The target is a bacterial DUF4031 domain-containing protein. Its binding site combines a helix bearing hydrophobic and basic side chains with neighbouring strands and loops.

Target sequence: MAVYVDPIFDHGEKGLWCHLTGESMEELHTFAKQLGLRRIWFQPKSIPHYDLNPYLRQLAVENGAIPLSRKEFVKKVREMKAQWGE

Starting sequence of the 68-residue minibinder: MDYDLVYKRLWNAMAGSKSEKETARRFKKGAKQIMKEHPKEVDKDVLLFLDMTHHDYSKTLLEIWANQ

Co-folded model of the target and the binder:
């Protein structure tokens, strides 16, 4: 099972967030549930992901999520979307 | 292309919008301007990255670009 996070972005008034995604939707949803995220928070576009605040990002990494640079994350997501036929 | 700067720039352009339509307009304008400034660097990775700043809009930049 492989899930990934990118670095935190400053969204100003909306706060600090990053993306959590995974190699399959089953893996992504299973991992997110373990972090305490609710399925209704899942966002299927522009990339399939959950938003994590800094606390949850740290918890995700501690539980095996792979931190990638911004460029690495984008490349990984595009590769996964090609694999999914998207 | 500096991905952190570009992401911040797009979020700043969309900030303070009072409607979803205005937010979408600001995103499209900002993204088109960035692509115009960096024409040789625009590829599928850049388009996906720009689209990541825009979670609530009906069409991705990649889909728009592919239809041109």
């Amino acid at each position: 099972m492989a899930v990934y996070v990118d670095p935190i972005f400053d969204h100003g008034e909306k706060g600090l967030w990053c993306h959590l995604t995974g190699e399959s939707m089953e893996e992504l949803h299973t991992f997110a549930k373990q972090l305490g995220l609710r399925r209704i928070w899942f966002q299927p576009k522009s990339i399939p992901h959950y938003d994590l605040n800094p606390y949850l990002r740290q918890l995700a990494v501690e539980n095996g999520a792979i931190p990638l640079s911004r460029k690495e994350f984008v490349k990984k997501v595009r590769e996964m979307k090609a694999q999914w036929g998207e | 292309m500096d991905y952190d700067l570009v992401y911040k720039r797009l979020w700043n352009a969309m900030a303070g919008s009072k409607s979803e339509k205005e937010t979408a307009r600001r995103f499209k304008k900002g993204a088109k301007q960035i692509m115009k400034e960096h024409p040789k660097e625009v590829d599928k990775d850049v388009l996906l990255f720009l689209d990541m700043t825009h979670h609530d809009y009906s069409k991705t930049l990649l889909e728009i670009w592919a239809n041109q």

All structures and binding effects described here are computed, not measured. In the starting model, binder helix 1 meets target F9, H11, R70, K71 and V74, while binder helix 3 lies across F9, S46, I47, F73, V74, V77 and R78. Each variant carries substitutions in the binder and is compared with its parent, the best design up to that point.

## Variant 1: K44→W

Predicted affinity for the target after K44→W is reduced. K44, in helix 3, rests against target R78, whereas the variant cannot be placed reliably on the target. A rigid indole may fit beside that arginine less easily than a flexible lysine.

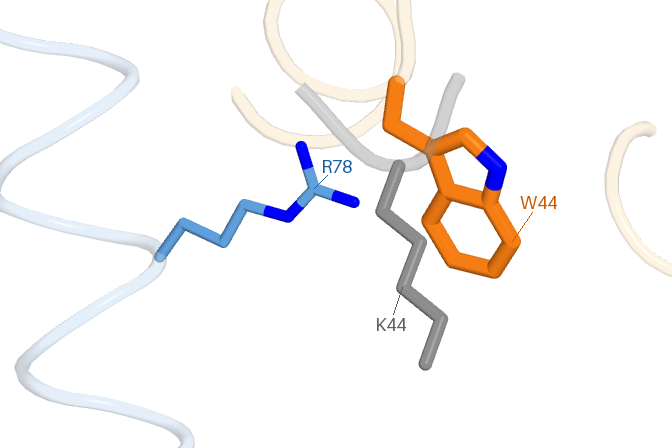
K44→W beside target R78, with the old side chain in gray, the new one in orange and target residues in blue. Each close-up shows one of several predicted models, with close polar atoms joined by dashes; the discussion ignores those that don't recur across predictions.

## Variant 2: F49→E

With F49→E, predicted binding deteriorates relative to the parent. F49, in helix 3, touches target F9 and V74, and no dependable complex emerges with glutamate. Burying a carboxylate among these nonpolar groups is probably costly.

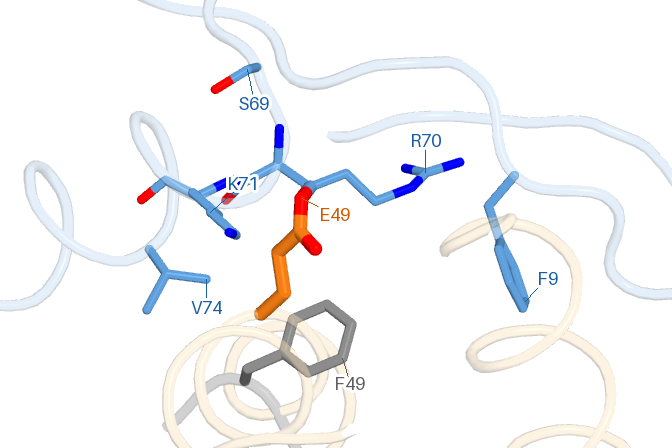
F49→E with target F9, R70 and V74.

## Variant 3: K44→R

Swapping in K44→R gives a weaker predicted binder, with an uncertain binding mode. Arginine retains the positive charge next to target R78, so charge alone does not explain the preference for lysine. Like tryptophan, it may be too bulky here.

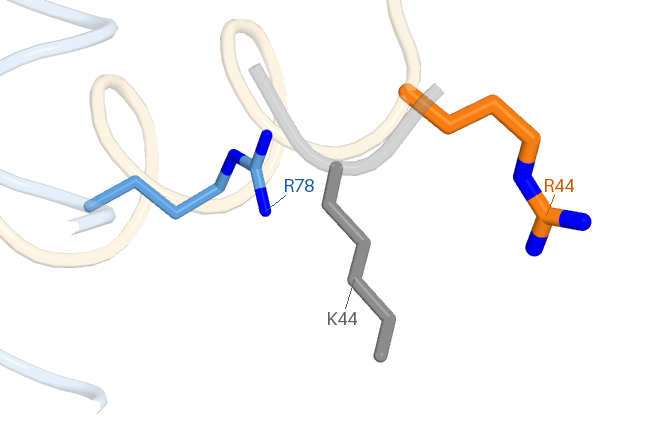
K44→R near target R78, overlaid on the parent's pose.

## Variant 4: D4→Q

Computed affinity falls after D4→Q. D4, in helix 1, forms a salt bridge with target R70, which neutral glutamine cannot reproduce. That loss may be why the variant has no well-defined position on the target.

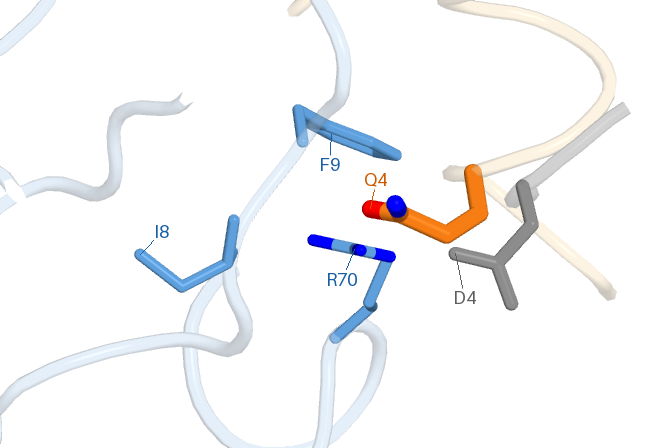
D4→Q with target I8, F9 and R70, overlaid on the parent's pose.

## Variant 5: D51→S

With D51→S, modelled binding is poorer than the parent's. Binder D51, in helix 3, lies against S46 in a target loop, while the variant's placement is unresolved. Serine may be too short to hold this polar contact.

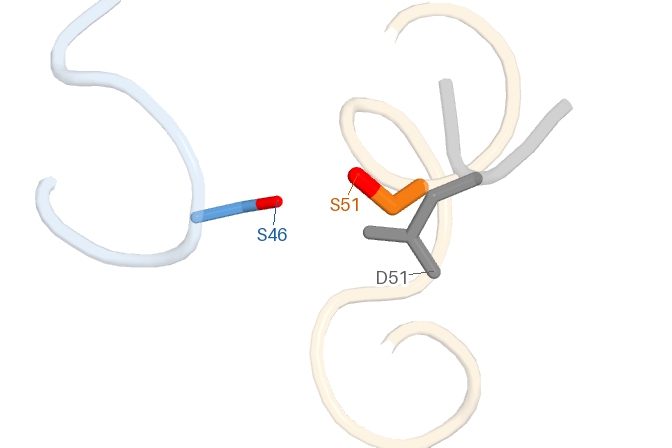
D51→S beside target S46.

## Variant 6: L48→P

Introducing L48→P yields a binder predicted to be weaker. L48 nestles against target V74, V77 and R78, and no convincing complex is obtained with proline. The substitution probably both removes hydrophobic surface and distorts helix 3, since proline lacks a backbone amide hydrogen.

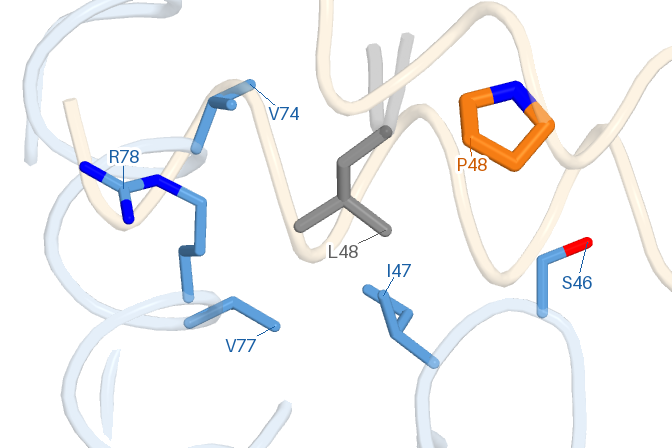
L48→P with target V74, V77 and R78, overlaid on the parent's pose.

## Variant 7: M52→K

Expected affinity after M52→K is lower. M52, in helix 3, covers a hydrophobic patch formed by target I47, F73 and V74. Lysine has similar reach, but its charged tip likely suits this patch poorly, and the variant's contacts remain uncertain.

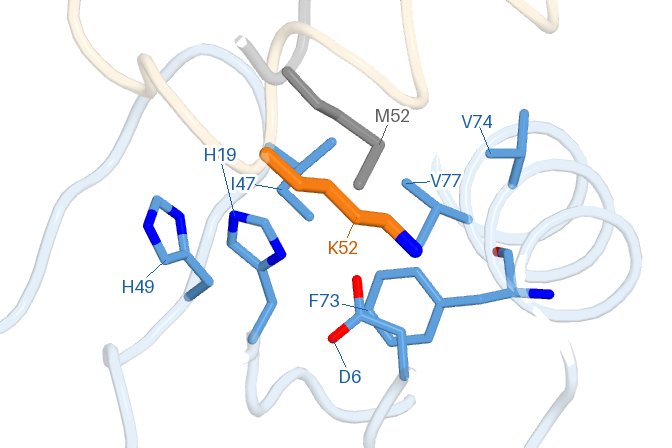
M52→K with target I47, F73 and V74, overlaid on the parent's pose.

## Variant 8: Y3→K

With Y3→K, predicted binding weakens. Y3, in helix 1, lies against target R70, K71 and V74, whereas the variant finds no clear binding mode. Lysine gives up the aromatic ring and may also be repelled by these basic neighbours.

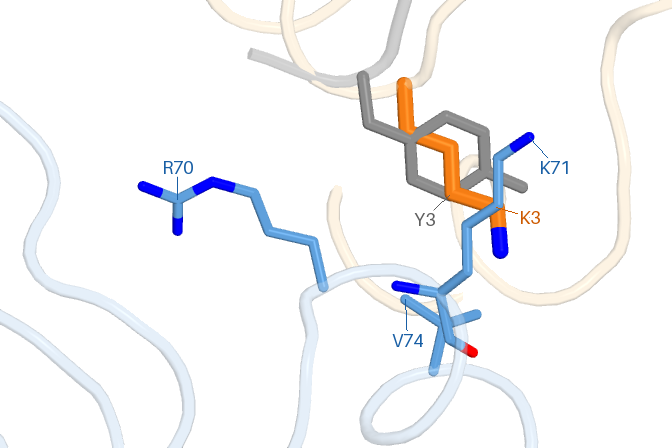
Y3→K with target R70, K71 and V74, overlaid on the parent's pose.

## Variant 9: K8→M

The substitution K8→M leaves a weaker binder in the model. K8, in helix 1, has no persistent target contact in the parent, and the variant cannot be positioned with confidence. The contacts do not explain this result.

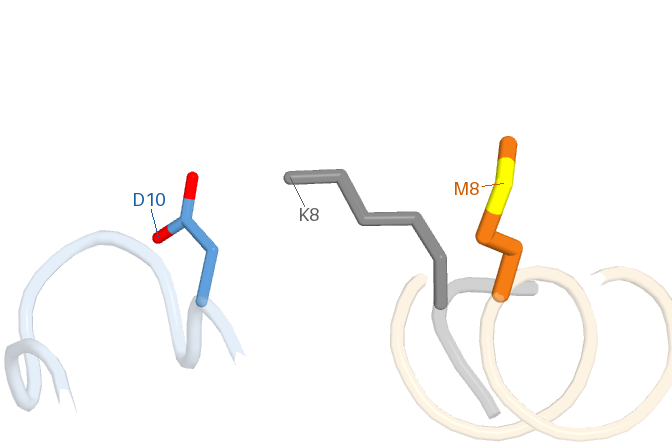
K8→M near target D10, overlaid on the parent's pose.

## Variant 10: D4→L

Predicted affinity drops after D4→L. Leucine cannot replace the salt bridge to target R70, and the bound geometry becomes uncertain. Together with the glutamine result, this suggests that the negative charge matters at position 4.

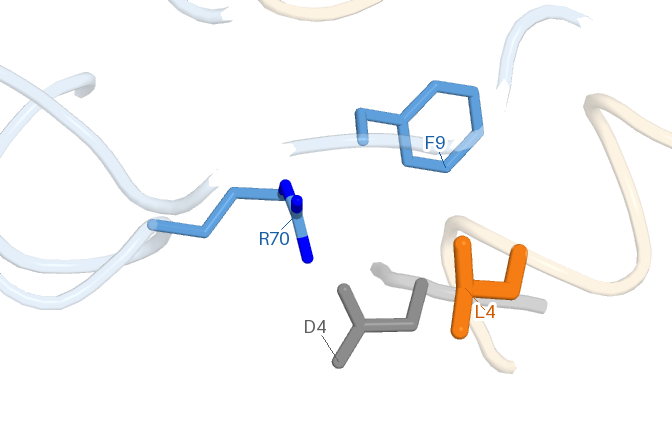
D4→L with target F9 and R70.

## Variant 11: Y3→F and F49→M

With Y3→F and F49→M together, computed binding holds about steady. F3 keeps the contacts with target R70, K71 and V74, suggesting that the tyrosine hydroxyl is dispensable. M49 retains target V74 but meets R70 and F73 instead of F9.

Elsewhere, binder Y7 trades its packing and hydrogen bond with target H11 for contact with R70. Binder K8 and W11 reach target F9, and binder D51 leaves target S46. These changes may offset one another, and the starting design remains the parent.

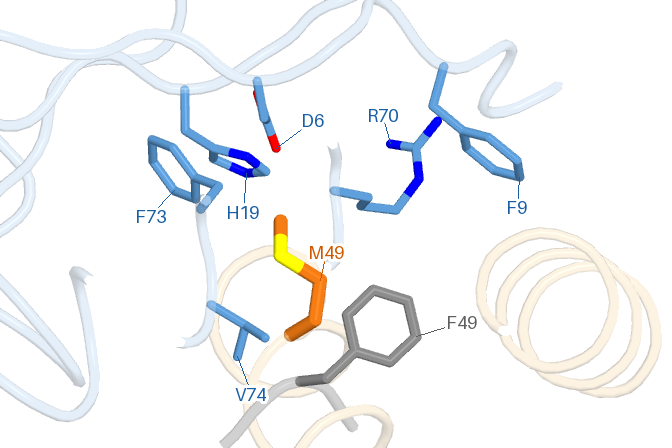
F49→M with target F9, R70, F73 and V74.

## Variant 12: K59→Q

Swapping in K59→Q gives a stronger predicted binder. K59, in helix 3, has no lasting target contact, and Q59 only grazes target Q43. Binder D56 gains a hydrogen bond to target H19, and binder K8 meets target F9. Against this, binder D45 and F49 lose contact with target V74 and F9, respectively, and binder E63 approaches the like-charged target D51.

A neutral amide may let this end of the helix settle better, making the benefit largely indirect. This variant becomes the parent.

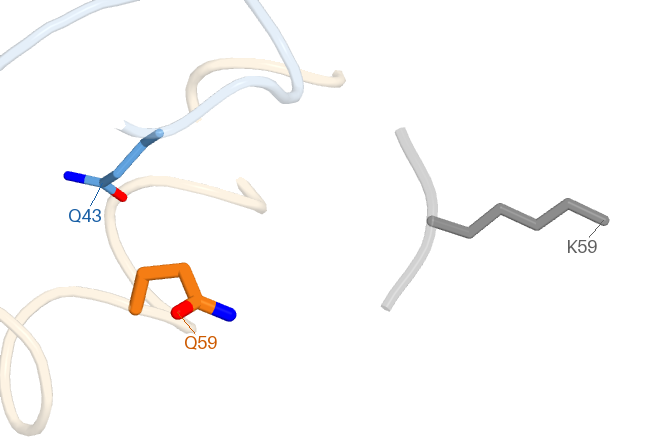
K59→Q near target Q43, with the earlier binder overlaid on the new pose.

## Variant 13: T60→M and W65→M

Modelled affinity after T60→M and W65→M is improved. Both lie in helix 3, where position 60 touches target K14 before and after the change, and position 65 has no consistent target contact in either form. M60 may cover the lysine's hydrocarbon stem better than threonine does, but the effects of the substitutions cannot be separated. Both are carried forward.

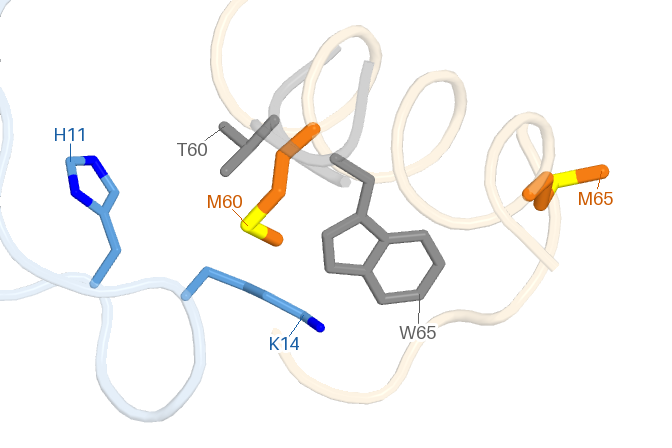
T60→M and W65→M with target H11 and K14.

## Variant 14: Y3→A

With Y3→A, predicted binding deteriorates sharply. A methyl group cannot span target R70, K71 and V74 as the ring does, and no reliable complex results. Because alanine adds no charge, losing the ring appears sufficient to harm the interface.

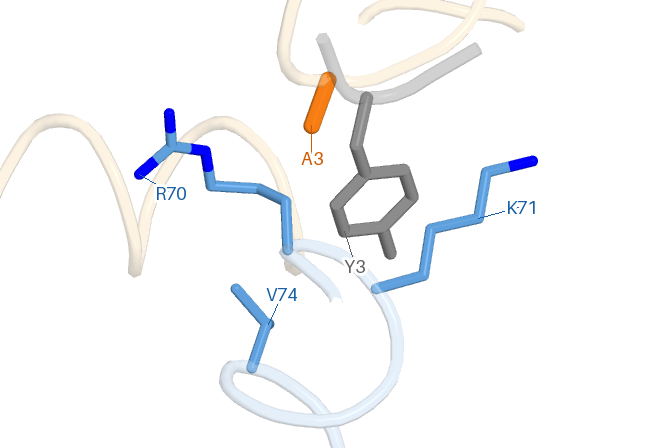
Y3→A with target R70, K71 and V74.

## Variant 15: Y3→R

Introducing Y3→R produces a far weaker predicted binder. The tyrosine's packing against target R70, K71 and V74 gives way to an ill-defined arrangement. Length apparently cannot stand in for an aromatic ring, and charge repulsion may add to the cost.

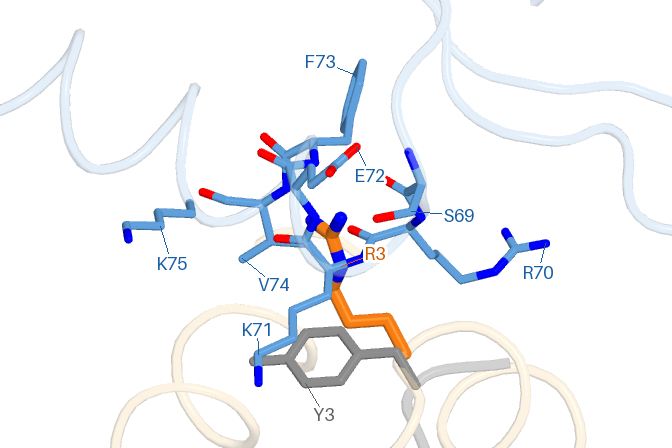
Y3→R with target R70, K71 and V74, overlaid on the parent's pose.

## Variant 16: M60→A

Computed affinity after M60→A is greatly reduced. M60 rests on target K14, which alanine hardly reaches. This supports a role for side-chain length at position 60, although it does not show whether W65→M also contributes in variant 13.

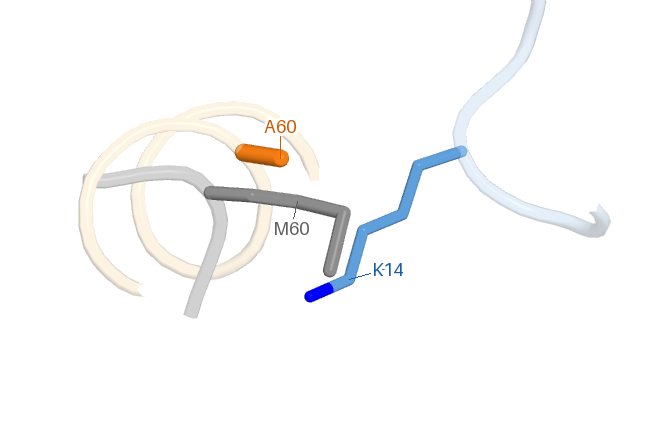
M60→A beside target K14.

## Variant 17: F49→L

With F49→L, predicted binding improves over the parent. In this parent F49 contacts target R70 and V74, and L49 keeps both partners, while binder D56 gains packing against target H19. The smaller hydrophobic side chain may allow helix 3 to sit more snugly. The substitution is carried forward.

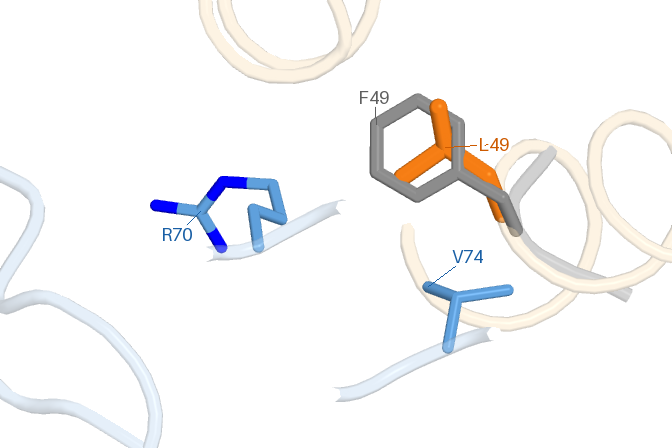
F49→L with target R70 and V74.

## Variant 18: D51→F

Swapping in D51→F leaves a binder predicted to be much weaker. Binder D51 now hydrogen-bonds to target S46, which a phenyl ring cannot do, and the variant has no trustworthy placement. As serine also fares worse, the loop seems to prefer aspartate's carboxylate.

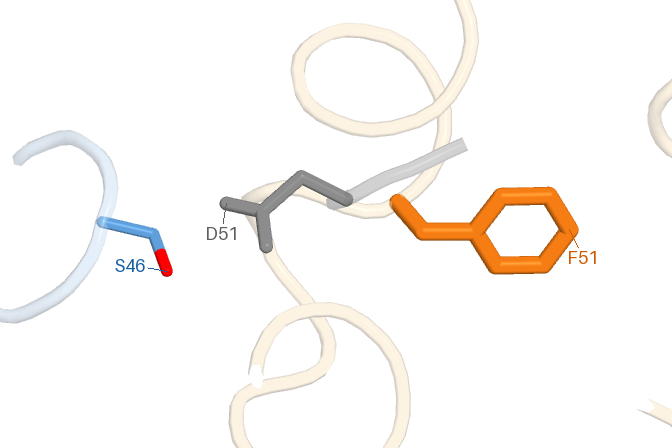
D51→F beside target S46.

## Final design

The best design is variant 17, which carries F49→L, K59→Q, T60→M and W65→M. It is predicted to bind far better than the starting design, and its interface is modelled with confidence.

Final sequence: MDYDLVYKRLWNAMAGSKSEKETARRFKKGAKQIMKEHPKEVDKDVLLLLDMTHHDYSQMLLEIMANQ

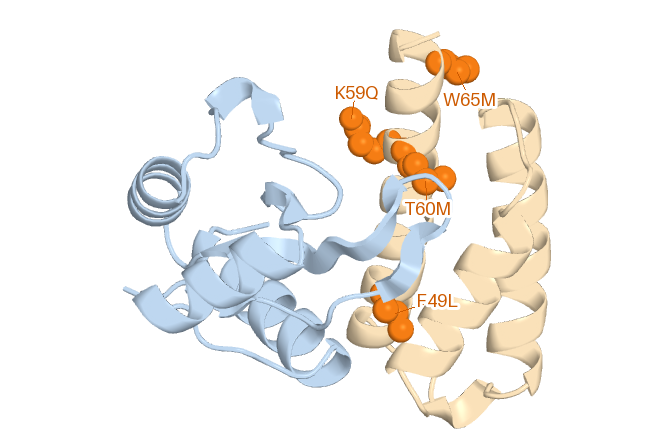
The final complex, with the target in pale blue, the binder in pale orange and side chains that differ from the start as orange spheres.

## What the target wants from a binder

The predictions favor a hydrophobic centre around target V74, built from an aromatic ring at binder position 3, leucines at 48 and 49, and methionine at 52. Acidic residues flank it: binder D4 and D45 form salt bridges with target R70 and R78, and binder D51 and D56 hydrogen-bond to target S46 and H19, respectively. At the edges, the models prefer lysine at 44, glutamine at 59 near target Q43, and a long nonpolar side chain at 60 against target K14.

Binder Y7 and W11 also engage target F9 and H11, and binder H55 hydrogen-bonds to target Q43 and the K45 backbone. Like D45 and D56, these residues are untested by substitution.

The predictions disfavor charge at binder positions 3, 49 and 52, truncation to alanine at 3 or 60, and proline at 48. They also argue against removing the carboxylate at 4 or 51, adding bulk at 44, or placing methionine at 8.